A tryptophan stood near the end of an accessible β-strand on the target, a thioesterase from a Rhodospirillaceae bacterium. Against this site lay a 91-residue minibinder. All structures and binding effects described here were predicted from modelled interfaces, not measured.

Target sequence: MIEQKPIKVDLGMRVEPEWIDYNGHMNVAYYLLAFDKVVDEFNNKLGLGPNYKKDTNKTTFALESHIVWIKEMLLGERINFTIQLLDHDKKRIHLFITMLHNEGNIEVATYEVLSMHIDLTTKKSCAFPEKIQKKIETIMNNQRNINRPKLSGSKIAIRRQKFSN

Starting binder: DRIRRYRRDARIDLGGRDLRVEIEAVIDRERREASARLRVYDPRFPGGRPYIFSMVGLNVDPDEIEDFFRRAISALLDKLEDYAKLVERLQ

A model of the two together, with the target as the first chain:
């Protein structure tokens, strides 16, 4: 059995001087900013970036998010990430992102987000283009057997129709 | 008090608009854990749903919990202001 792993993301990111609070620790606001950059990179890889929005007037919009703050970070420390695609359907993407400290890959925070594809002209949700759906499915197939993260929020989910007995 | 739970409704000024926010929080001083859930009711969000932000701080110093939450909530509200401006431009 081939072991599947989350996508590794290295943006060359370090804790910047502007991110430090009075106590010398990375302010929680910059944890959120860093996670937003990772989501942007994921969307760009799928073809859902700024040019897509310009060309189609469609974008993704976060519906729910959950952050877990685990450890403090200090000035100059390196930040890396992993991305796990937890779920998807025709119009939604459910991501789990882990922030990692230094070479030890120590988990310092996690970010779980459910996003929806929105047509800005109609102001309604819409299906992803087929080419983008295929890219999402490829990622899912490469990650299908990864255990669900321990720190994921059980209340964030894509709900699907079920038969009642 | 080992575990404290509270819930309140608040009004916030977000991008010049008066919005309703529901806040729920749980503080467990012995486990050094704190969690919060915010629901922001903004008709500018697609689909008419509230924006939901939740967070958990692990290993949080009990003496710093209030300050930690204050800073985290402020950061969330800044993010929502950016989103509100984007949604507003769609009208």
């Amino acid at each position: 059995m081939i072991e599947q792993k989350p996508i590794k993301v290295d943006l060359g990111m370090r804790v910047e001087p502007e991110w430090i609070d009075y106590n010398g620790h990375m302010n929680v606001a910059y944890y959120l900013l860093a996670f937003d950059k990772v989501v942007d990179e994921f969307n760009n890889k799928l073809g859902l970036g700024p040019n897509y929005k310009k060309d189609t007037n469609k974008t993704t919009f976060a519906l729910e998010s959950h952050i877990v703050w685990i450890k403090e970070m200090l000035l100059g420390e390196r930040i890396n990430f992993t991305i796990q695609l937890l779920d998807h359907d025709k119009k939604r993407i459910h991501l789990f992102i882990t922030m990692l400290h230094n070479e030890g890959n120590i988990e310092v925070a996690t970010y779980e987000v459910l996003s929806m594809h929105i047509d800005l002209t109609t102001k309604k949700s819409c299906a992803f283009p087929e080419k983008i759906q295929k890219k999402i499915e490829t990622i899912m197939n490469n990650q299908r057997n990864i255990n669900r993260p321990k720190l994921s929020g059980s209340k964030i989910a894509i709900r699907r129709q079920k038969f009642s007995n | 008090d080992r575990i404290r739970r509270y819930r309140r409704d608040a009004r916030i000024d977000l991008g010049g608009r008066d919005l309703r926010v529901e806040i729920e929080a749980v503080i467990d001083r012995e486990r050094r854990e704190a969690s919060a859930r915010l629901r922001v009711y903004d008709p500018r969000f697609p689909g008419g749903r509230p924006y939901i932000f939740s967070m958990v701080g692990l290993n949080v110093d009990p003496d710093e919990i209030e300050d930690f939450f204050r800073r985290a909530i402020s950061a969330l509200l800044d993010k929502l202001e950016d989103y509100a401006k984007l949604v507003e431009r769609l009208q």

The binder's fourth strand paired with the target's strand through backbone hydrogen bonds to S65, I67 and the tryptophan, W69. Its helix lay alongside, reaching the target's W69, A29, D36 and F61. Each design made a few swaps in the best binder so far, called the template.

R37F/R49H changed a binder strand arginine with no steady contact and a loop arginine that grazed the target's L63 and E64. Judged against the template, the predicted hold on the target was far looser. No reliable pose emerged. Such sparse contacts did not explain the loss, though the arginines may have supported the binder's own fold.

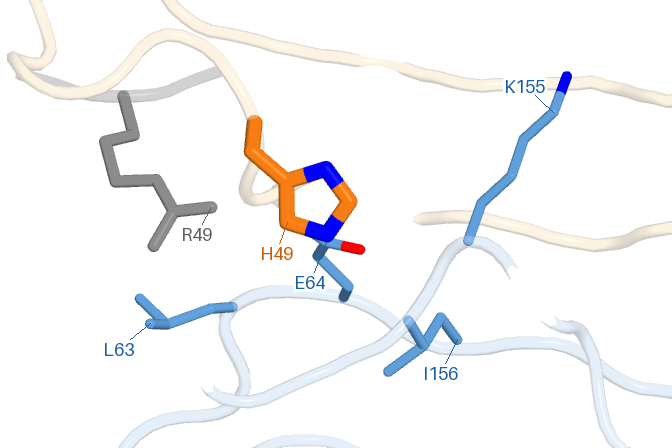
R49H laid onto the template's pose near target L63 and E64, with the old side chain gray, the new one orange and target residues blue. Dashes in these pictures mark polar contacts in a single prediction; the discussion ignores those that don't recur across predictions.

F53W/S54Y altered the pairing strand, where F53 touched the target's L32, and S54 hydrogen-bonded to the backbone of S65 and I67 and to H66. Computed affinity sank far below the template's, and the complex had no dependable arrangement. Two larger side chains may have kept the strands from closing to hydrogen-bonding distance.

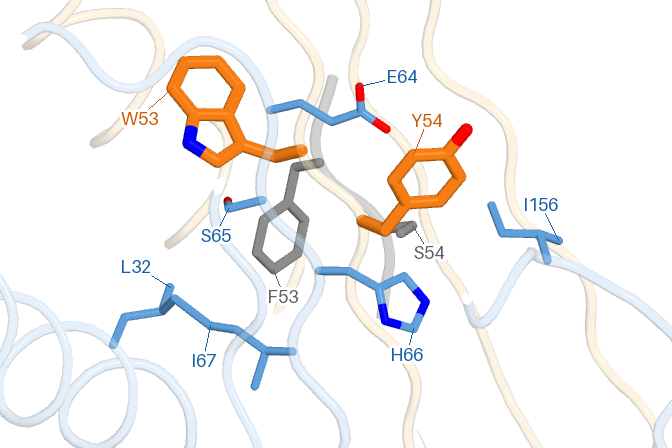
F53W and S54Y with target L32 and E64 through I67.

L58D/N59Y fell at the end of that strand. L58 rested on the target's V68 and I70 and bonded to the W69 backbone, while N59 only brushed I70. The modelled association deteriorated sharply, leaving no credible pose. Aspartate was the likelier cause, since a carboxylate gives up water at a high cost beside aliphatic side chains.

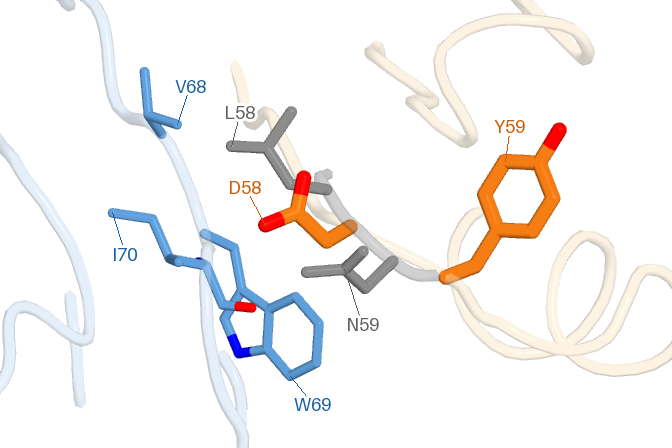
L58D and N59Y laid onto the template's pose beside target V68, W69 and I70.

P46I/S54E replaced a loop proline lying on the target's F61 and I118, along with the serine bonded to H66. The predicted hold was much looser, again without a settled pose. Glutamate may have been too long for the serine's place, although removing proline could also have loosened the loop.

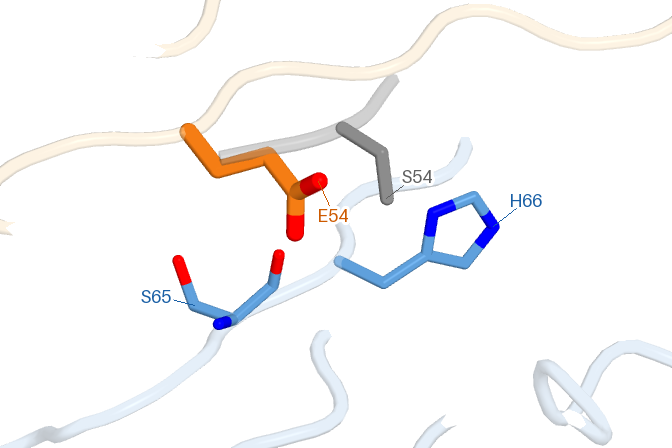
S54E laid onto the template's pose beside target S65 and H66.

V56R/Y83F changed a strand valine that touched the target's H66 and V68, and a helix tyrosine that lay against F61. Predicted affinity rose, and this design became the template. R56 kept the valine's packing and its backbone bonds to I67 and W69, and F83 stayed on F61. The binder's M55 moved from I67 to W69, which A72 also reached. Shedding a hydroxyl may have suited the nonpolar surroundings of F61, but neither swap was tested alone.

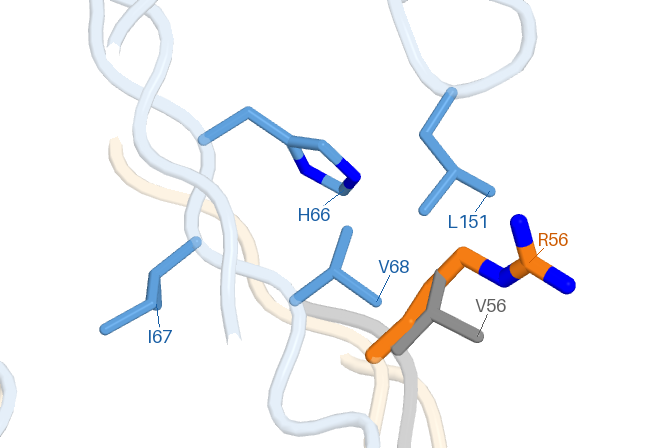
V56R with target H66, I67, V68 and L151.

R71F/F83L altered the helix, where R71 formed a salt bridge with the target's D21 and F83 met F61. The association was modelled as weaker. F71 leaned on the target's Y22 and L83 still reached F61. The new ring contact apparently did not repay the lost charge pair, the smaller side chain at 83, or both.

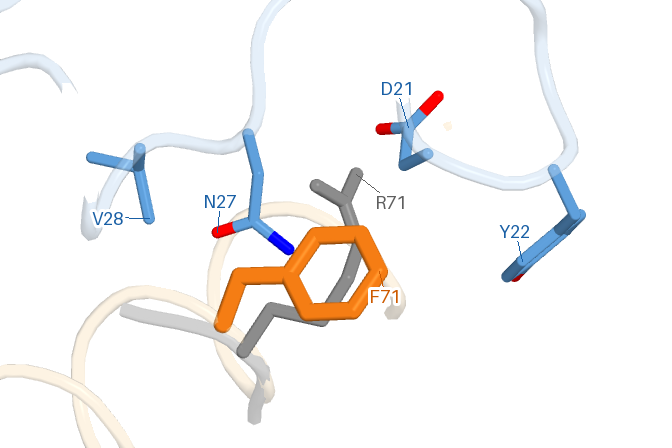
R71F with target D21, Y22, N27 and V28.

F53Y/L90G changed a phenylalanine that by now only skimmed the target's S65, and a leucine in the binder's tail that touched L120. The computed hold was firmer, and both swaps entered the template. Y53 lay against the target's A62 and hydrogen-bonded to its backbone, while G90 made a backbone bond to N57. The hydroxyl plausibly anchored an underused ring, and glycine may have let the tail turn. The binder's R71 lost its bridge to D21, which was therefore apparently dispensable.

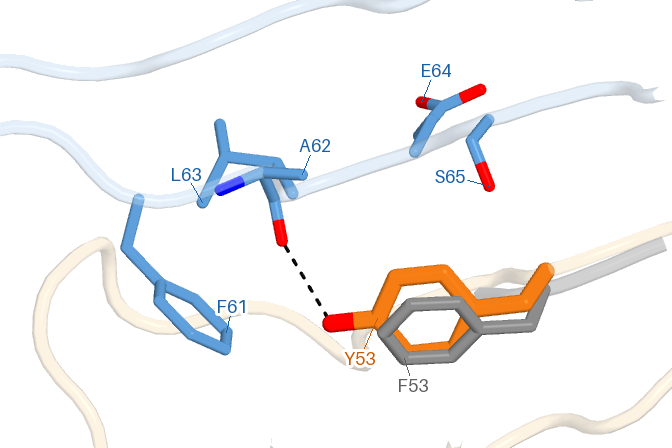
F53Y with target F61 through S65.

Y51V/D82K replaced a strand tyrosine spanning the target's F61 and L63, and a helix aspartate with no lasting contact. Predicted affinity stayed about level, and the template was kept. V51 touched F61 alone and K82 found no partner. The binder's Y53 lost its bond to A62, but fresh packing, including binder L76 on target L32, may have compensated.

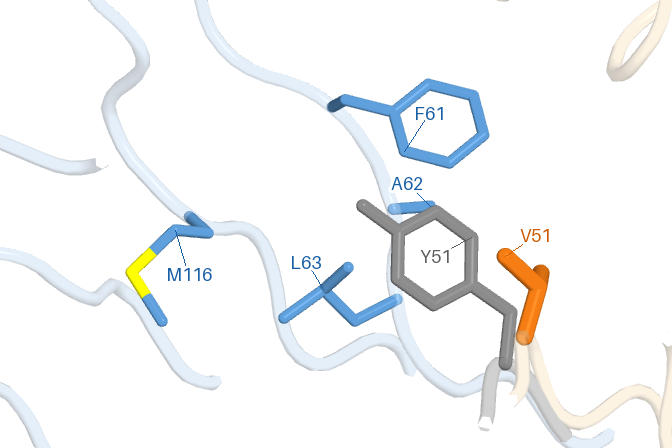
Y51V with target F61, A62, L63 and M116.

N59M/L80F changed a loop asparagine that made no steady contact and a helix leucine seated on the target's F61. The predicted association deteriorated greatly. Neither new residue held a contact with the target. The rigid ring at 80 probably could not fit where leucine had, leaving part of F61 uncovered.

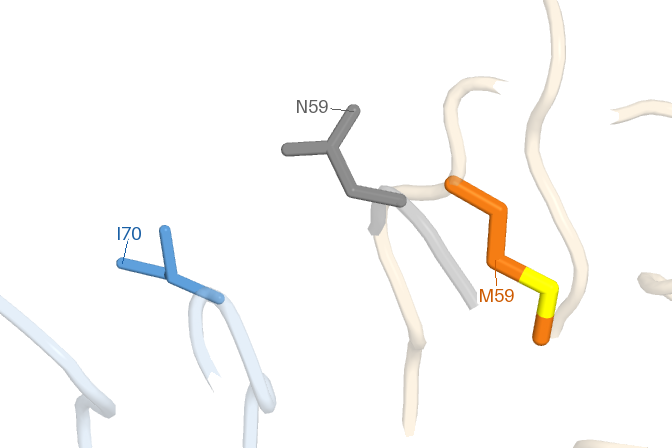
N59M near target I70.

Y53L/M55L removed the tyrosine bonded to the target's A62 and the methionine resting on W69. The modelled hold was far looser. The binder shifted, with L53 against the target's S65 and L55 only grazing V28, H66 and I67. Leucine has no hydroxyl to offer a backbone and lacks methionine's flexible reach, so two supports were probably lost at once.

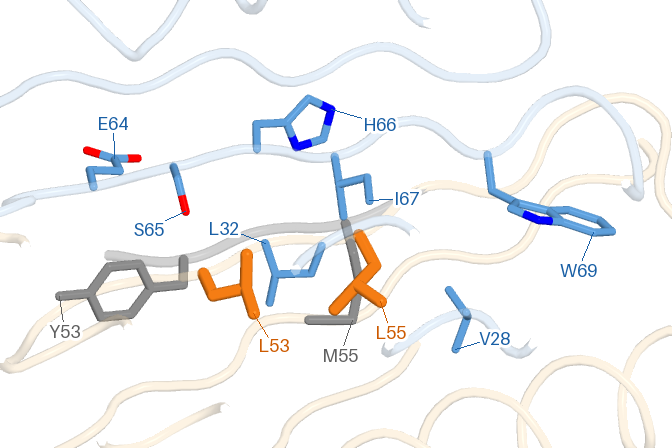
Y53L and M55L with target V28, L32, E64 through I67 and W69.

S54Q/F83Y changed the serine, which bonded to the target's H66 and the backbone of S65 and I67, and the phenylalanine, now on both F61 and I118. Computed affinity fell steeply and no trustworthy pose remained. The starting binder had docked with Y83, so suspicion fell mainly on glutamine. Like tyrosine and glutamate before it, it may have been too large for position 54.

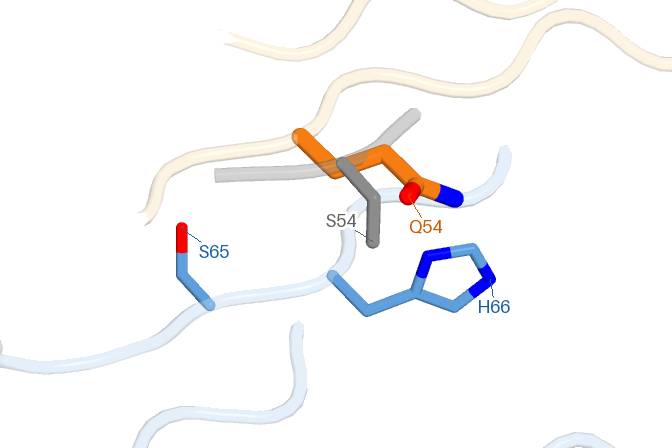
S54Q laid onto the template's pose beside target S65 and H66.

P46N/R71Q/V87L involved a proline against the target's I118, K123 and K124, an arginine loosely near Y22, N27 and V28, and a valine that touched K123 and bonded to it through the backbone. The predicted association improved, making this design the template. Q71 hydrogen-bonded to the target's N27, and L87 kept the valine's contacts. N46 only brushed L63 and M116, but the neighboring binder residue F45 settled on L63 and I118. The new amide bond and the rearranged loop could each have contributed.

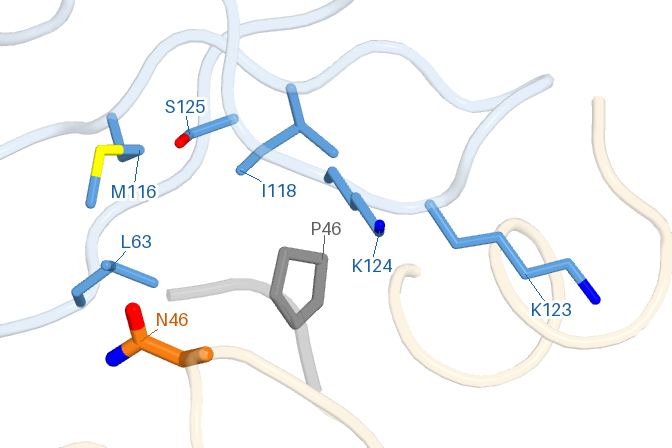
P46N with target L63, M116, I118 and K123 through S125.

P50L/E88M changed two marginal residues, a loop proline grazing the target's L63 and a helix glutamate grazing K123. The computed hold was looser. L50 stayed marginal and M88 made no steady contact, while binder F45 left target L63 and binder K79 no longer packed against D36. The cost was probably indirect, perhaps because proline had shaped the approach to the pairing strand.

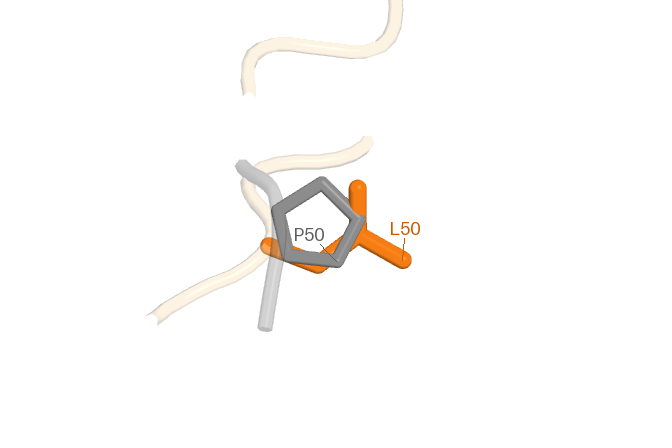
P50L, with no target residue close enough to be drawn.

P50F/Y51Q replaced the same proline and the tyrosine covering the target's F61 and L63. Predicted affinity sank far below the template's. F50 found no partner and Q51 touched only L63. The binder's L80 also left F61, and F83 left I118. Since valine had been tolerated at 51, a polar amide may have disrupted this hydrophobic cluster, possibly compounded by the missing proline.

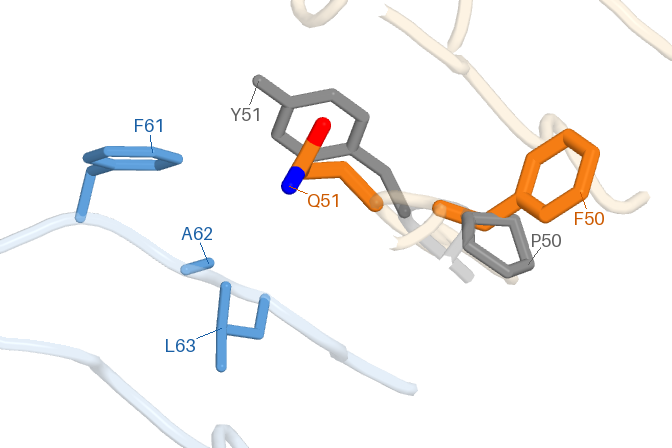
P50F and Y51Q with target F61, A62 and L63.

M55H/F83Y changed the methionine on the target's W69 and the phenylalanine on F61 and I118. The modelled association deteriorated severely, with no convincing pose. Histidine, stiffer and more polar than methionine, probably fitted poorly beside the tryptophan. The hydroxyl restored at 83 may have added to the cost.

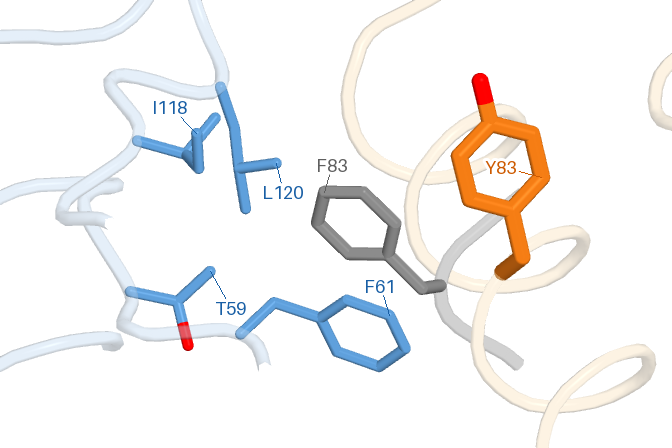
F83Y laid onto the template's pose among target T59, F61, I118 and L120.

I52V/A72Y/L86I altered a strand isoleucine touching the target's E64, a helix alanine on W69, and a helix leucine against K53 and L120. The predicted hold was neither firmer nor looser, and the template stood. V52 kept its backbone bonds to L63 and S65 but lost E64, and I86 retained only L120. Y72 reached V28, L32 and I67 in place of W69, so gains and losses plausibly cancelled.

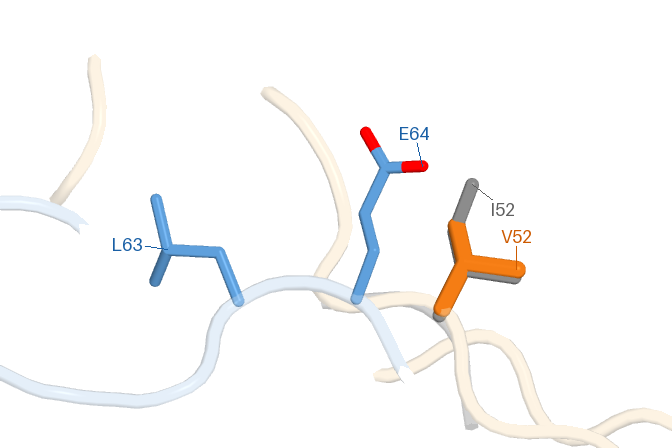
I52V with target L63 and E64.

The best design overall was thus the one made by P46N/R71Q/V87L, which also carried V56R/Y83F and F53Y/L90G. It was predicted to bind far better than the starting binder, with a confidently modelled interface.

Final binder: DRIRRYRRDARIDLGGRDLRVEIEAVIDRERREASARLRVYDPRFNGGRPYIYSMRGLNVDPDEIEDFFRQAISALLDKLEDFAKLLERGQ

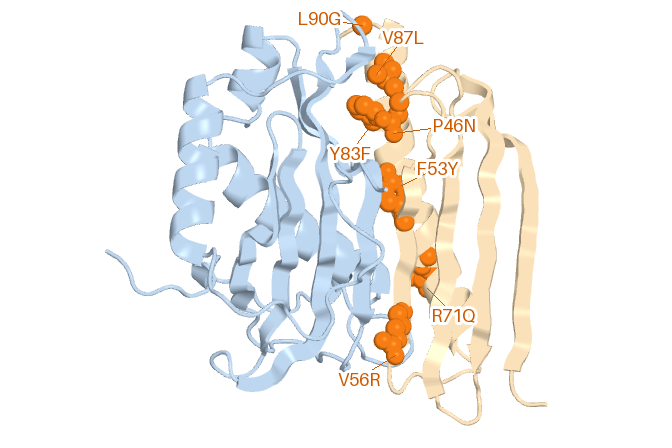
The whole final complex, with the target pale blue, the binder pale orange and the side chains that differ from the start as orange spheres.

The predictions favored, above all, a binder strand paired with the target's backbone from L63 to W69, through binder positions 52, 54, 56 and 58. Along it they favored a small serine at 54 for the target's H66, tyrosine at 53 for the A62 backbone, flexible methionine at 55 for W69, and leucine at 58 for V68 and I70. Beside the strand, the target's F61, L63 and I118 were best covered by hydrophobic groups, supplied by the binder's F45, Y51, L80 and F83. Polar links completed the interface: binder Q71 to target N27, K79 to D36, and the backbones of L87 and G90 to K123 and N57.

The predictions disfavored designs with larger residues at binder position 54, leucine or histidine at 55, aspartate at 58, glutamine at 51, a ring at 80, or no proline at 50. Because the swaps always came in groups, each of these preferences remained an inference.